# Substitutions in a nanobody against VPS28

The target is the C-terminal domain of vacuolar protein sorting-associated protein 28 (VPS28) from Dictyostelium discoideum.

Target sequence: AMAKNVAEAVQLFITTMDSIRLKLVSVDGIYPLLSDLMESLNKNQWLGPTFEGKEKIKNWISILNQMKATDELDDDQSRQLLFDLDNSYNIFYKAIK

Starting nanobody, numbered sequentially: DVQLVESGGGLVQAGGSLRLSCAASGFTISNSTMYWGRQAPGKGREWVSGIVVSYGLTAYASSVKGRFTISRDNAKNTLYLQMNNLKPEDTALYYCARMAYYPGGGWDDDYDHWGQGTQVTVSS

Predicted structure:
């Protein structure tokens, strides 16, 4: 049976990447998604304390903390965020098995 | 088994309003990212409006912002598009879609499910 915590993290990864595809890249839009994703990954203790996928997400949260709520990521930042999320999700996905 | 069925289109005079519906089956919209697109004769598909349903986050193309409102009713598993102050350039086949993402394929892979659409015609 699929664990609740794994399903939650998968949903949050996908939802966050979908949001970037919709250009919902304002700080007040994307920050809650990244925060919820990070919280969800922390609940997946089986990943261990050094799960590689968290570092990029933590760095993006730090970047967003330095921005105004109504600021938006530019196109380059949005592409990089999507790339980083895709990589983190692939690492997470492969780790499930 | 995923199905999206649009309705509510029709002929309307410029300045008028229509409300489109998109009935979803085979999945629950409450956990999905949904959007409306449109295709005018002789043109490619154009994104119109989207919603991250679980977070209530909405986005609009600049051409429709302030005139169109995306919404949903999770209990009815239905997505809506309220279109006000319609213009002749809004004439198009309108369709709803569920956004999909495939790991390892990146965001260039398009697995989205699309409905067949409902025609909106705005006369001048």
């Amino acid at each position: 049976a699929m664990a609740k915590n794994v399903a939650e993290a998968v949903q949050l990864f996908i939802t966050t990447m979908d949001s970037i595809r919709l250009k919902l890249v304002s700080v007040d839009g994307i920050y809650p998604l990244l925060s919820d994703l990070m919280e969800s990954l922390n609940k997946n203790q089986w990943l261990g304390p050094t799960f590689e996928g968290k570092e990029k997400i933590k760095n993006w949260i730090s970047i967003l903390n330095q921005m105004k709520a109504t600021d938006e990521l530019d196109d380059d930042q949005s592409r990089q965020l999507l790339f980083d999320l895709d990589n983190s999700y692939n690492i997470f996905y492969k780790a499930i098995k | 088994d995923v199905q999206l069925v649009e309705s509510g289109g029709g002929l309307v005079q410029a300045g008028g309003s229509l409300r489109l519906s998109c009935a979803a089956s085979g999945f629950t919209i409450s956990n999905s990212t949904m959007y409306w697109g449109r295709q005018a004769p002789g043109k490619g598909r154009e994104w119109v409006s989207g919603i991250v349903v679980s977070y209530g986050l909405t986005a609009y193309a600049s051409s429709v912002k302030g005139r169109f409102t995306i919404s949903r009713d999770n209990a009815k598993n239905t997505l809506y598009l309220q279109m006000n102050n319609l213009k002749p350039e809004d004439t198009a086949l309108y369709y709803c879609a569920r956004m999909a993402y495939y790991p390892g394929g990146g965001w260039d892979d398009d697995y989205d499910h699309w409905g067949q659409g409902t025609q909106v015609t705005v006369s001048s």

Every structure and binding outcome here comes from computation rather than experiment.

## Tyrosine 55 to arginine, aspartate 112 to leucine

This double mutant should bind far less avidly than the starting nanobody, our first template. In the template, Tyr55 touches the target's Leu12, Thr15 and Leu33 and hydrogen-bonds to its Asp36, while Asp112 pairs with target Arg21. The candidate has no reliable placement, so neither substitution can be singled out.

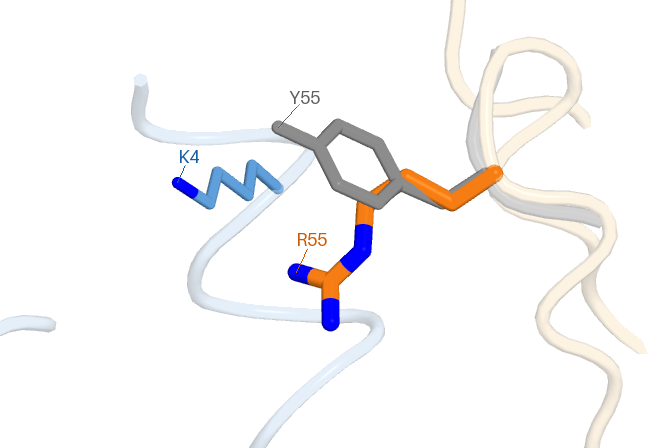
Tyrosine 55 to arginine in overlay near target Lys4, with the old side chain gray, the new orange and target residues blue. Only one of the repeated predictions is pictured each time, with dashes for its possible hydrogen bonds; the description keeps to bonds found in a majority of the models.

## Glycine 50 to isoleucine

The predicted outcome for isoleucine 50, compared with the template, is a large loss. Gly50 only grazes target Leu22, and no convincing complex emerges once it is replaced. There may be no room for a branched side chain.

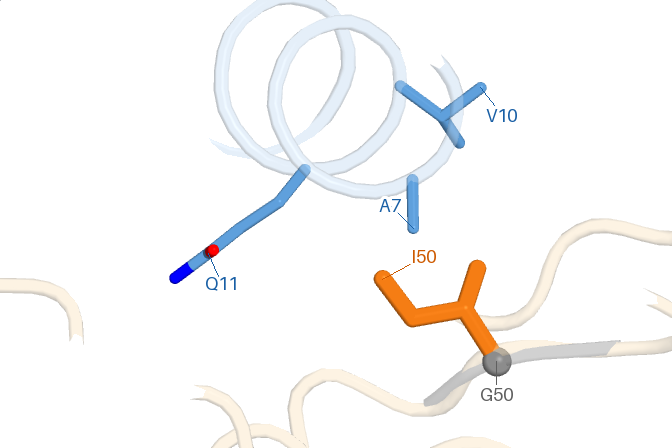
Glycine 50 to isoleucine in overlay, with target Ala7, Val10 and Gln11.

## Tyrosine 101 to arginine

Try arginine at 101, and modelled binding drops. The template's Tyr101 rests against target Met17 and hydrogen-bonds to target Asp86. Arginine could in principle pair with that aspartate, but the candidate's placement is uncertain, suggesting that this template depends on the tyrosine.

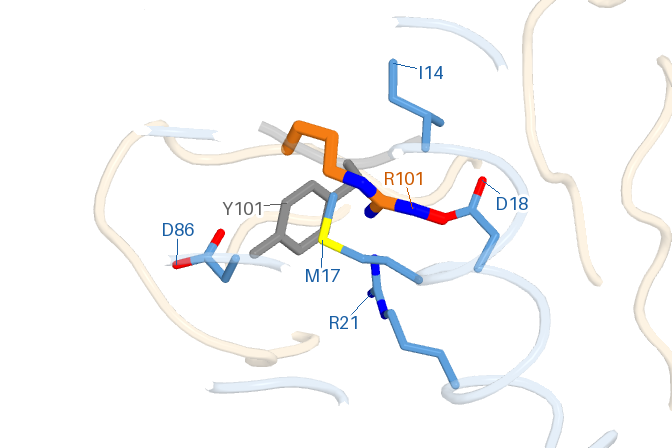
Tyrosine 101 to arginine, with target Met17, Arg21 and Asp86.

## Valine 52 to histidine, proline 103 to tyrosine

Introduce this pair and you get a steep decline in predicted binding. The template's Val52 sits against target Ser19, and its Pro103 against target Tyr89. Both replacements are bulkier, and losing proline may loosen the CDR3 loop, but without a dependable structure the cause stays open.

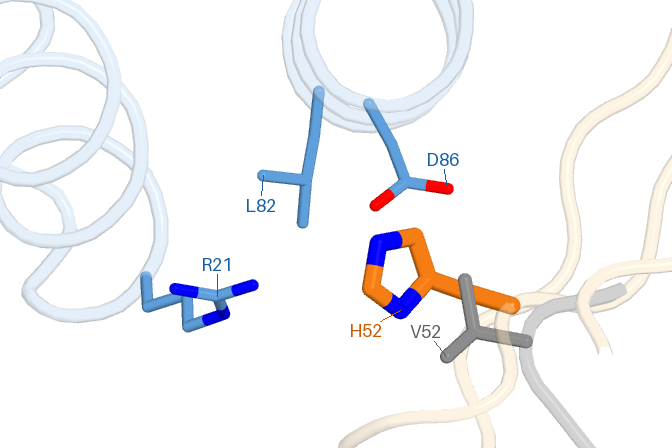
Valine 52 to histidine in overlay, with target Arg21, Leu82 and Asp86.

## Valine 52 to isoleucine, tryptophan 107 to isoleucine

In predicted binding, the double isoleucine variant is improved. Binder Ile52 keeps target Ser19 and extends to the neighboring Asp18 and Leu22. Binder Ile107 retains tryptophan's contacts with target Arg21 and Leu82 and adds Asp86.

Elsewhere, the binder's Tyr101 switches its hydrogen bonding from target Asp86 to Asp18 and Arg21, and its Tyr55 lets go of target Leu12 and Asp36. The gain could come from either substitution or from this wider rearrangement. The candidate becomes the template.

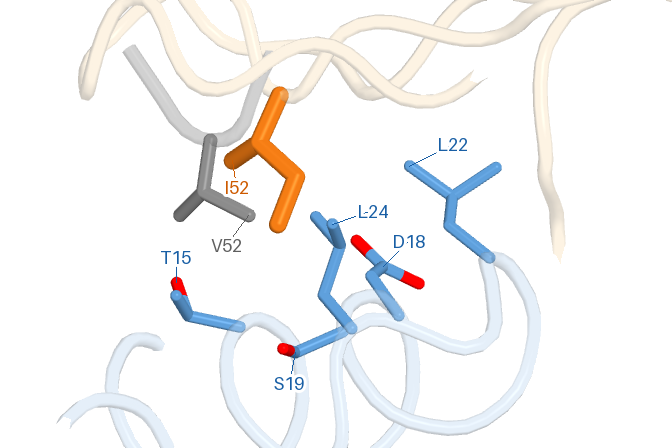
Valine 52 to isoleucine, with target Asp18, Ser19 and Leu22.

## Methionine 99 to tyrosine, isoleucine 107 to tyrosine

With these two tyrosines, the modelled interaction loses much of its strength against the template. Binder Met99 lies across target Asp18, Arg21 and Leu22, and binder Ile107 also meets that arginine. Rigid rings might crowd this patch, though no trustworthy arrangement shows whether either does.

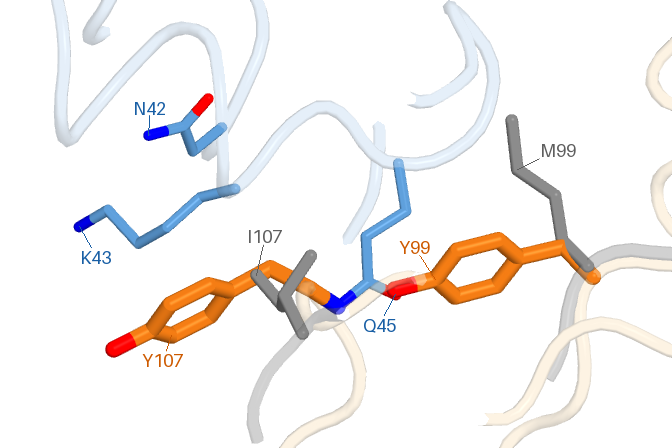
Methionine 99 to tyrosine and isoleucine 107 to tyrosine in overlay, with target Asn42, Lys43 and Gln45.

## Tyrosine 101 to arginine, on the current template

This time the arginine mutant should bind about as well as the template, which stays. Binder Tyr101 contacts target Ile14, Met17, Asp18 and Arg21, whereas arginine finds no lasting partner. The salt bridge from binder Asp109 to target Arg21 also goes. However, binder Tyr102 picks up target Ile14 and Met17, which may explain why a previously costly substitution is now tolerated.

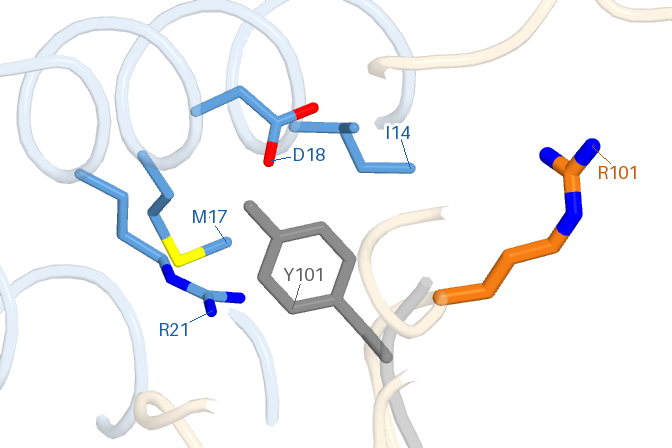
Tyrosine 101 to arginine, with target Ile14, Met17, Asp18 and Arg21.

## Tyrosine 55 to arginine, isoleucine 107 to tyrosine

The computed outcome for this pair is a gain over the template. Binder Arg55 gives up target Thr15, keeps Leu33 and forms a salt bridge with Asp36. Binder Tyr107 leaves target Leu82 and Asp86 to lie against Met17, Asp18 and Arg21, hydrogen-bonding to the Asp18 side chain and the backbone of Met17 and Asp18. The binder's Tyr101 returns its hydrogen bonding to target Asp86 and gains contact with target Tyr89.

Charge pairing and a well-placed hydroxyl both plausibly help. Each substitution appeared earlier in a losing pair, so a poor double result need not condemn both members. Both are carried forward.

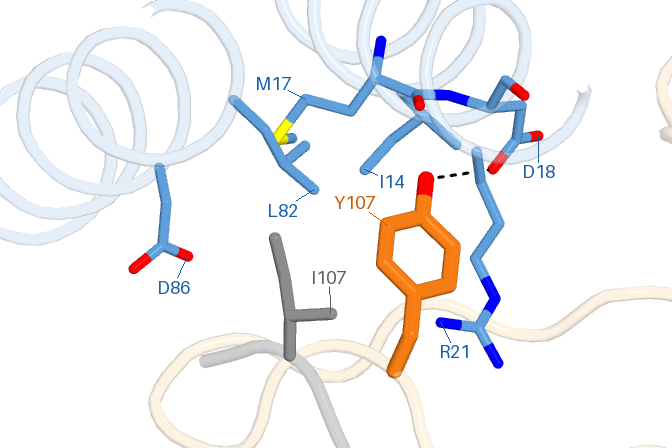
Isoleucine 107 to tyrosine, with target Met17, Asp18 and Arg21.

## Proline 103 to threonine, tyrosine 107 to tryptophan

Try these together, and predicted binding falls sharply, leaving no credible complex. Tryptophan lacks the hydroxyl that binder Tyr107 offers target Met17 and Asp18, while threonine removes the proline ring resting on target Tyr89. Either loss could matter.

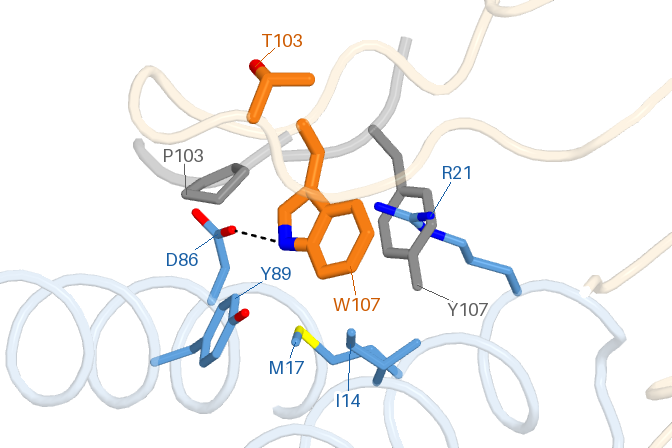
Proline 103 to threonine and tyrosine 107 to tryptophan in overlay, with target Met17, Arg21 and Tyr89.

## Asparagine 31 to threonine, isoleucine 52 to leucine

Make these substitutions and you get no real shift in expected binding. Binder Thr31 settles against target Gln11, which asparagine only brushed, and binder Leu52 trades target Leu22 for Thr15. New hydrogen bonds from the CDR3 backbone to target Arg21 and Asp86 may offset lost contacts, including that of binder Tyr107 with target Met17. The template stays.

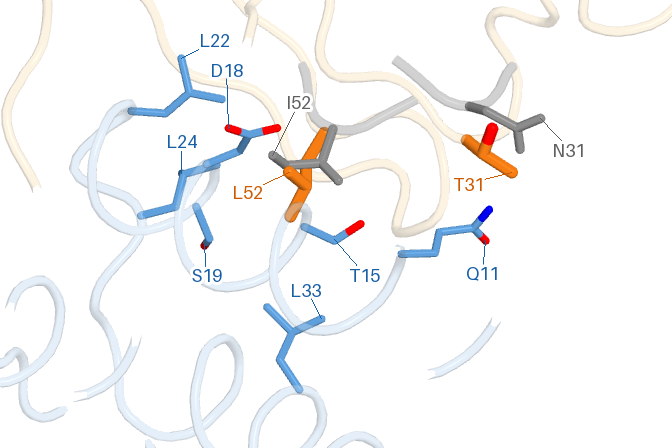
Asparagine 31 to threonine and isoleucine 52 to leucine, with target Gln11, Thr15 and Leu22.

## Methionine 99 to tyrosine, aspartate 109 to tryptophan

In modelled binding, this variant is severely impaired, and its position on the target is unresolved. Tryptophan cannot reproduce the salt bridge from binder Asp109 to target Arg21. Tyrosine at 99 features in a second large loss, hinting that flexible methionine fits better, although that substitution is never tested alone.

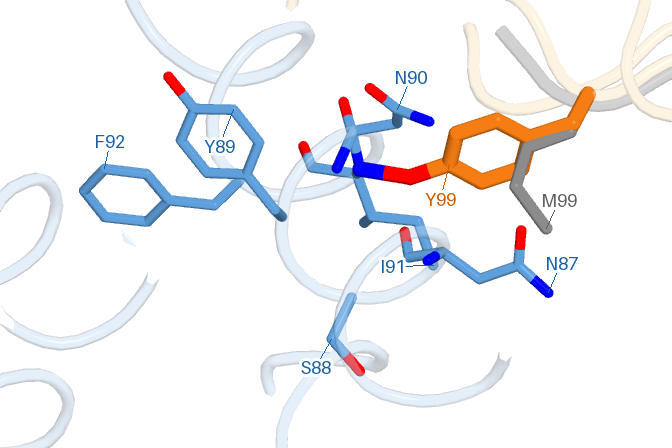
Methionine 99 to tyrosine in overlay, with target Asn87 through Phe92.

## Aspartate 108 to glutamate

With glutamate at 108, the predicted interaction keeps roughly the strength of the template. Either acid only skims target Arg21, and small contact gains and losses elsewhere seem to cancel. The substitution is not kept.

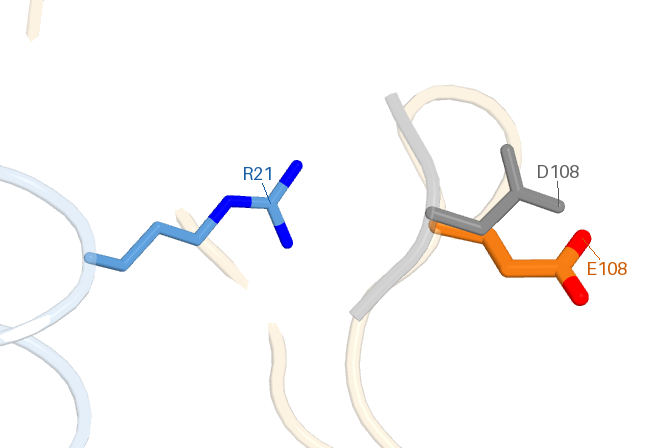
Aspartate 108 to glutamate, with target Arg21.

## Isoleucine 52 to valine

The valine mutant should bind slightly more avidly than the template, and replaces it. Binder Val52 keeps target Ser19 but gives up Asp18 and Leu22, so the contacts do not explain the small gain.

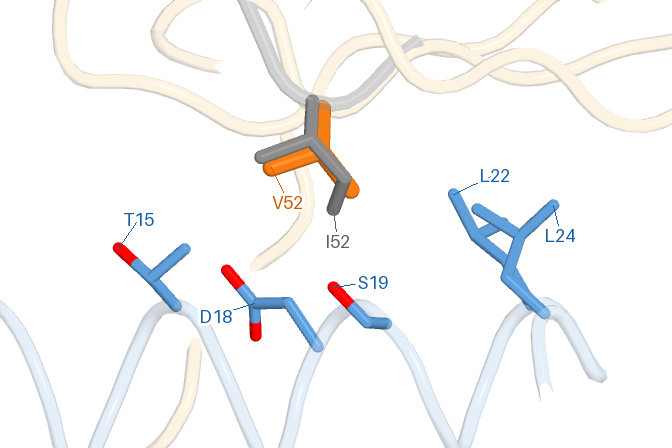
Isoleucine 52 to valine, with target Asp18, Ser19 and Leu22.

## Threonine 33 to tyrosine, proline 103 to glutamate

Against the template, the predicted outcome for this pair is a heavy loss, with no clear binding geometry. Binder Thr33 hydrogen-bonds to target Asp18 and touches Leu22, where tyrosine may be too large. Binder Pro103 nestles against target Tyr89 and Tyr93, an aromatic surface that probably suits a charged glutamate poorly.

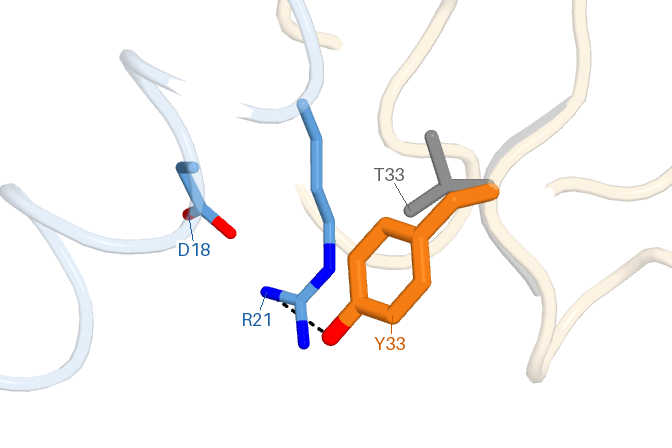
Threonine 33 to tyrosine in overlay, with target Asp18 and Arg21.

## Arginine 55 to tyrosine, tyrosine 107 to proline

Try this combination, and computed binding drops far below the template's. It removes the charge that pairs with target Asp36 and the side chain that hydrogen-bonds to target Met17 and Asp18. Proline may also distort CDR3, but the model cannot place the candidate reliably.

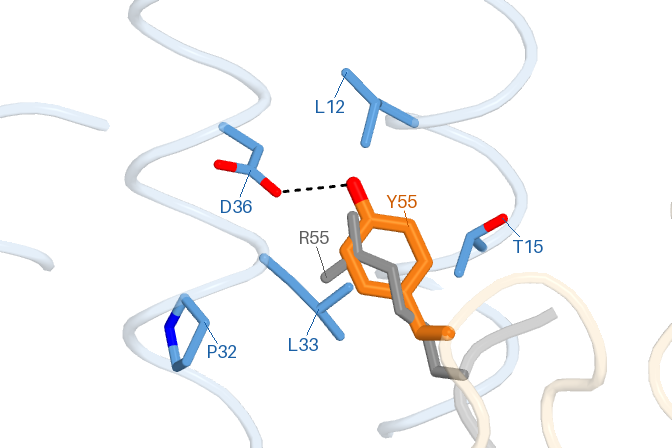
Arginine 55 to tyrosine, with target Leu33 and Asp36.

## The resulting design

The best design overall is the candidate that restores valine 52: DVQLVESGGGLVQAGGSLRLSCAASGFTISNSTMYWGRQAPGKGREWVSGIVVSRGLTAYASSVKGRFTISRDNAKNTLYLQMNNLKPEDTALYYCARMAYYPGGGYDDDYDHWGQGTQVTVSS

It is predicted to bind far better than the start, with a moderately confident interface. Only two differences remain: tyrosine 55 to arginine and tryptophan 107 to tyrosine.

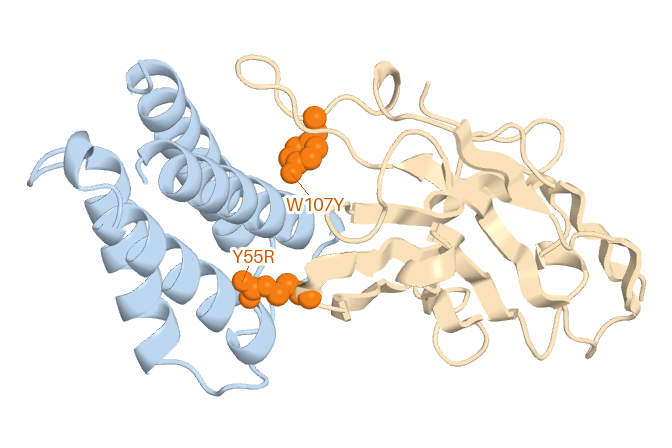
The whole final complex, with the target pale blue, the binder pale orange and side chains that differ from the start as orange spheres.

## What this target wants from a binder

The predictions favor a close fit around the target's Met17, Asp18, Arg21 and Leu22. The binder supplies it with a hydrogen-bonding tyrosine at 107, a small polar threonine at 33, a flexible methionine at 99 and an acid at 109 facing target Arg21. Framework Trp47 adds packing against target Leu22.

Around that core, they favor arginine at binder position 55 opposite target Asp36, at least alongside Tyr107, and proline at 103 against target Tyr89 and Tyr93. Binder Tyr101 links target Met17 and Asp86, though its importance varies with the template. Position 52 accepts aliphatic side chains, with valine slightly ahead in the final setting, while 31 and 108 tolerate conservative swaps.

The predictions argue against bulk at binder position 50. They also disfavor rings at 33, 52 and 99, replacing Pro103, and removing the acids at 109 or 112, but those warnings come from paired substitutions and are less certain.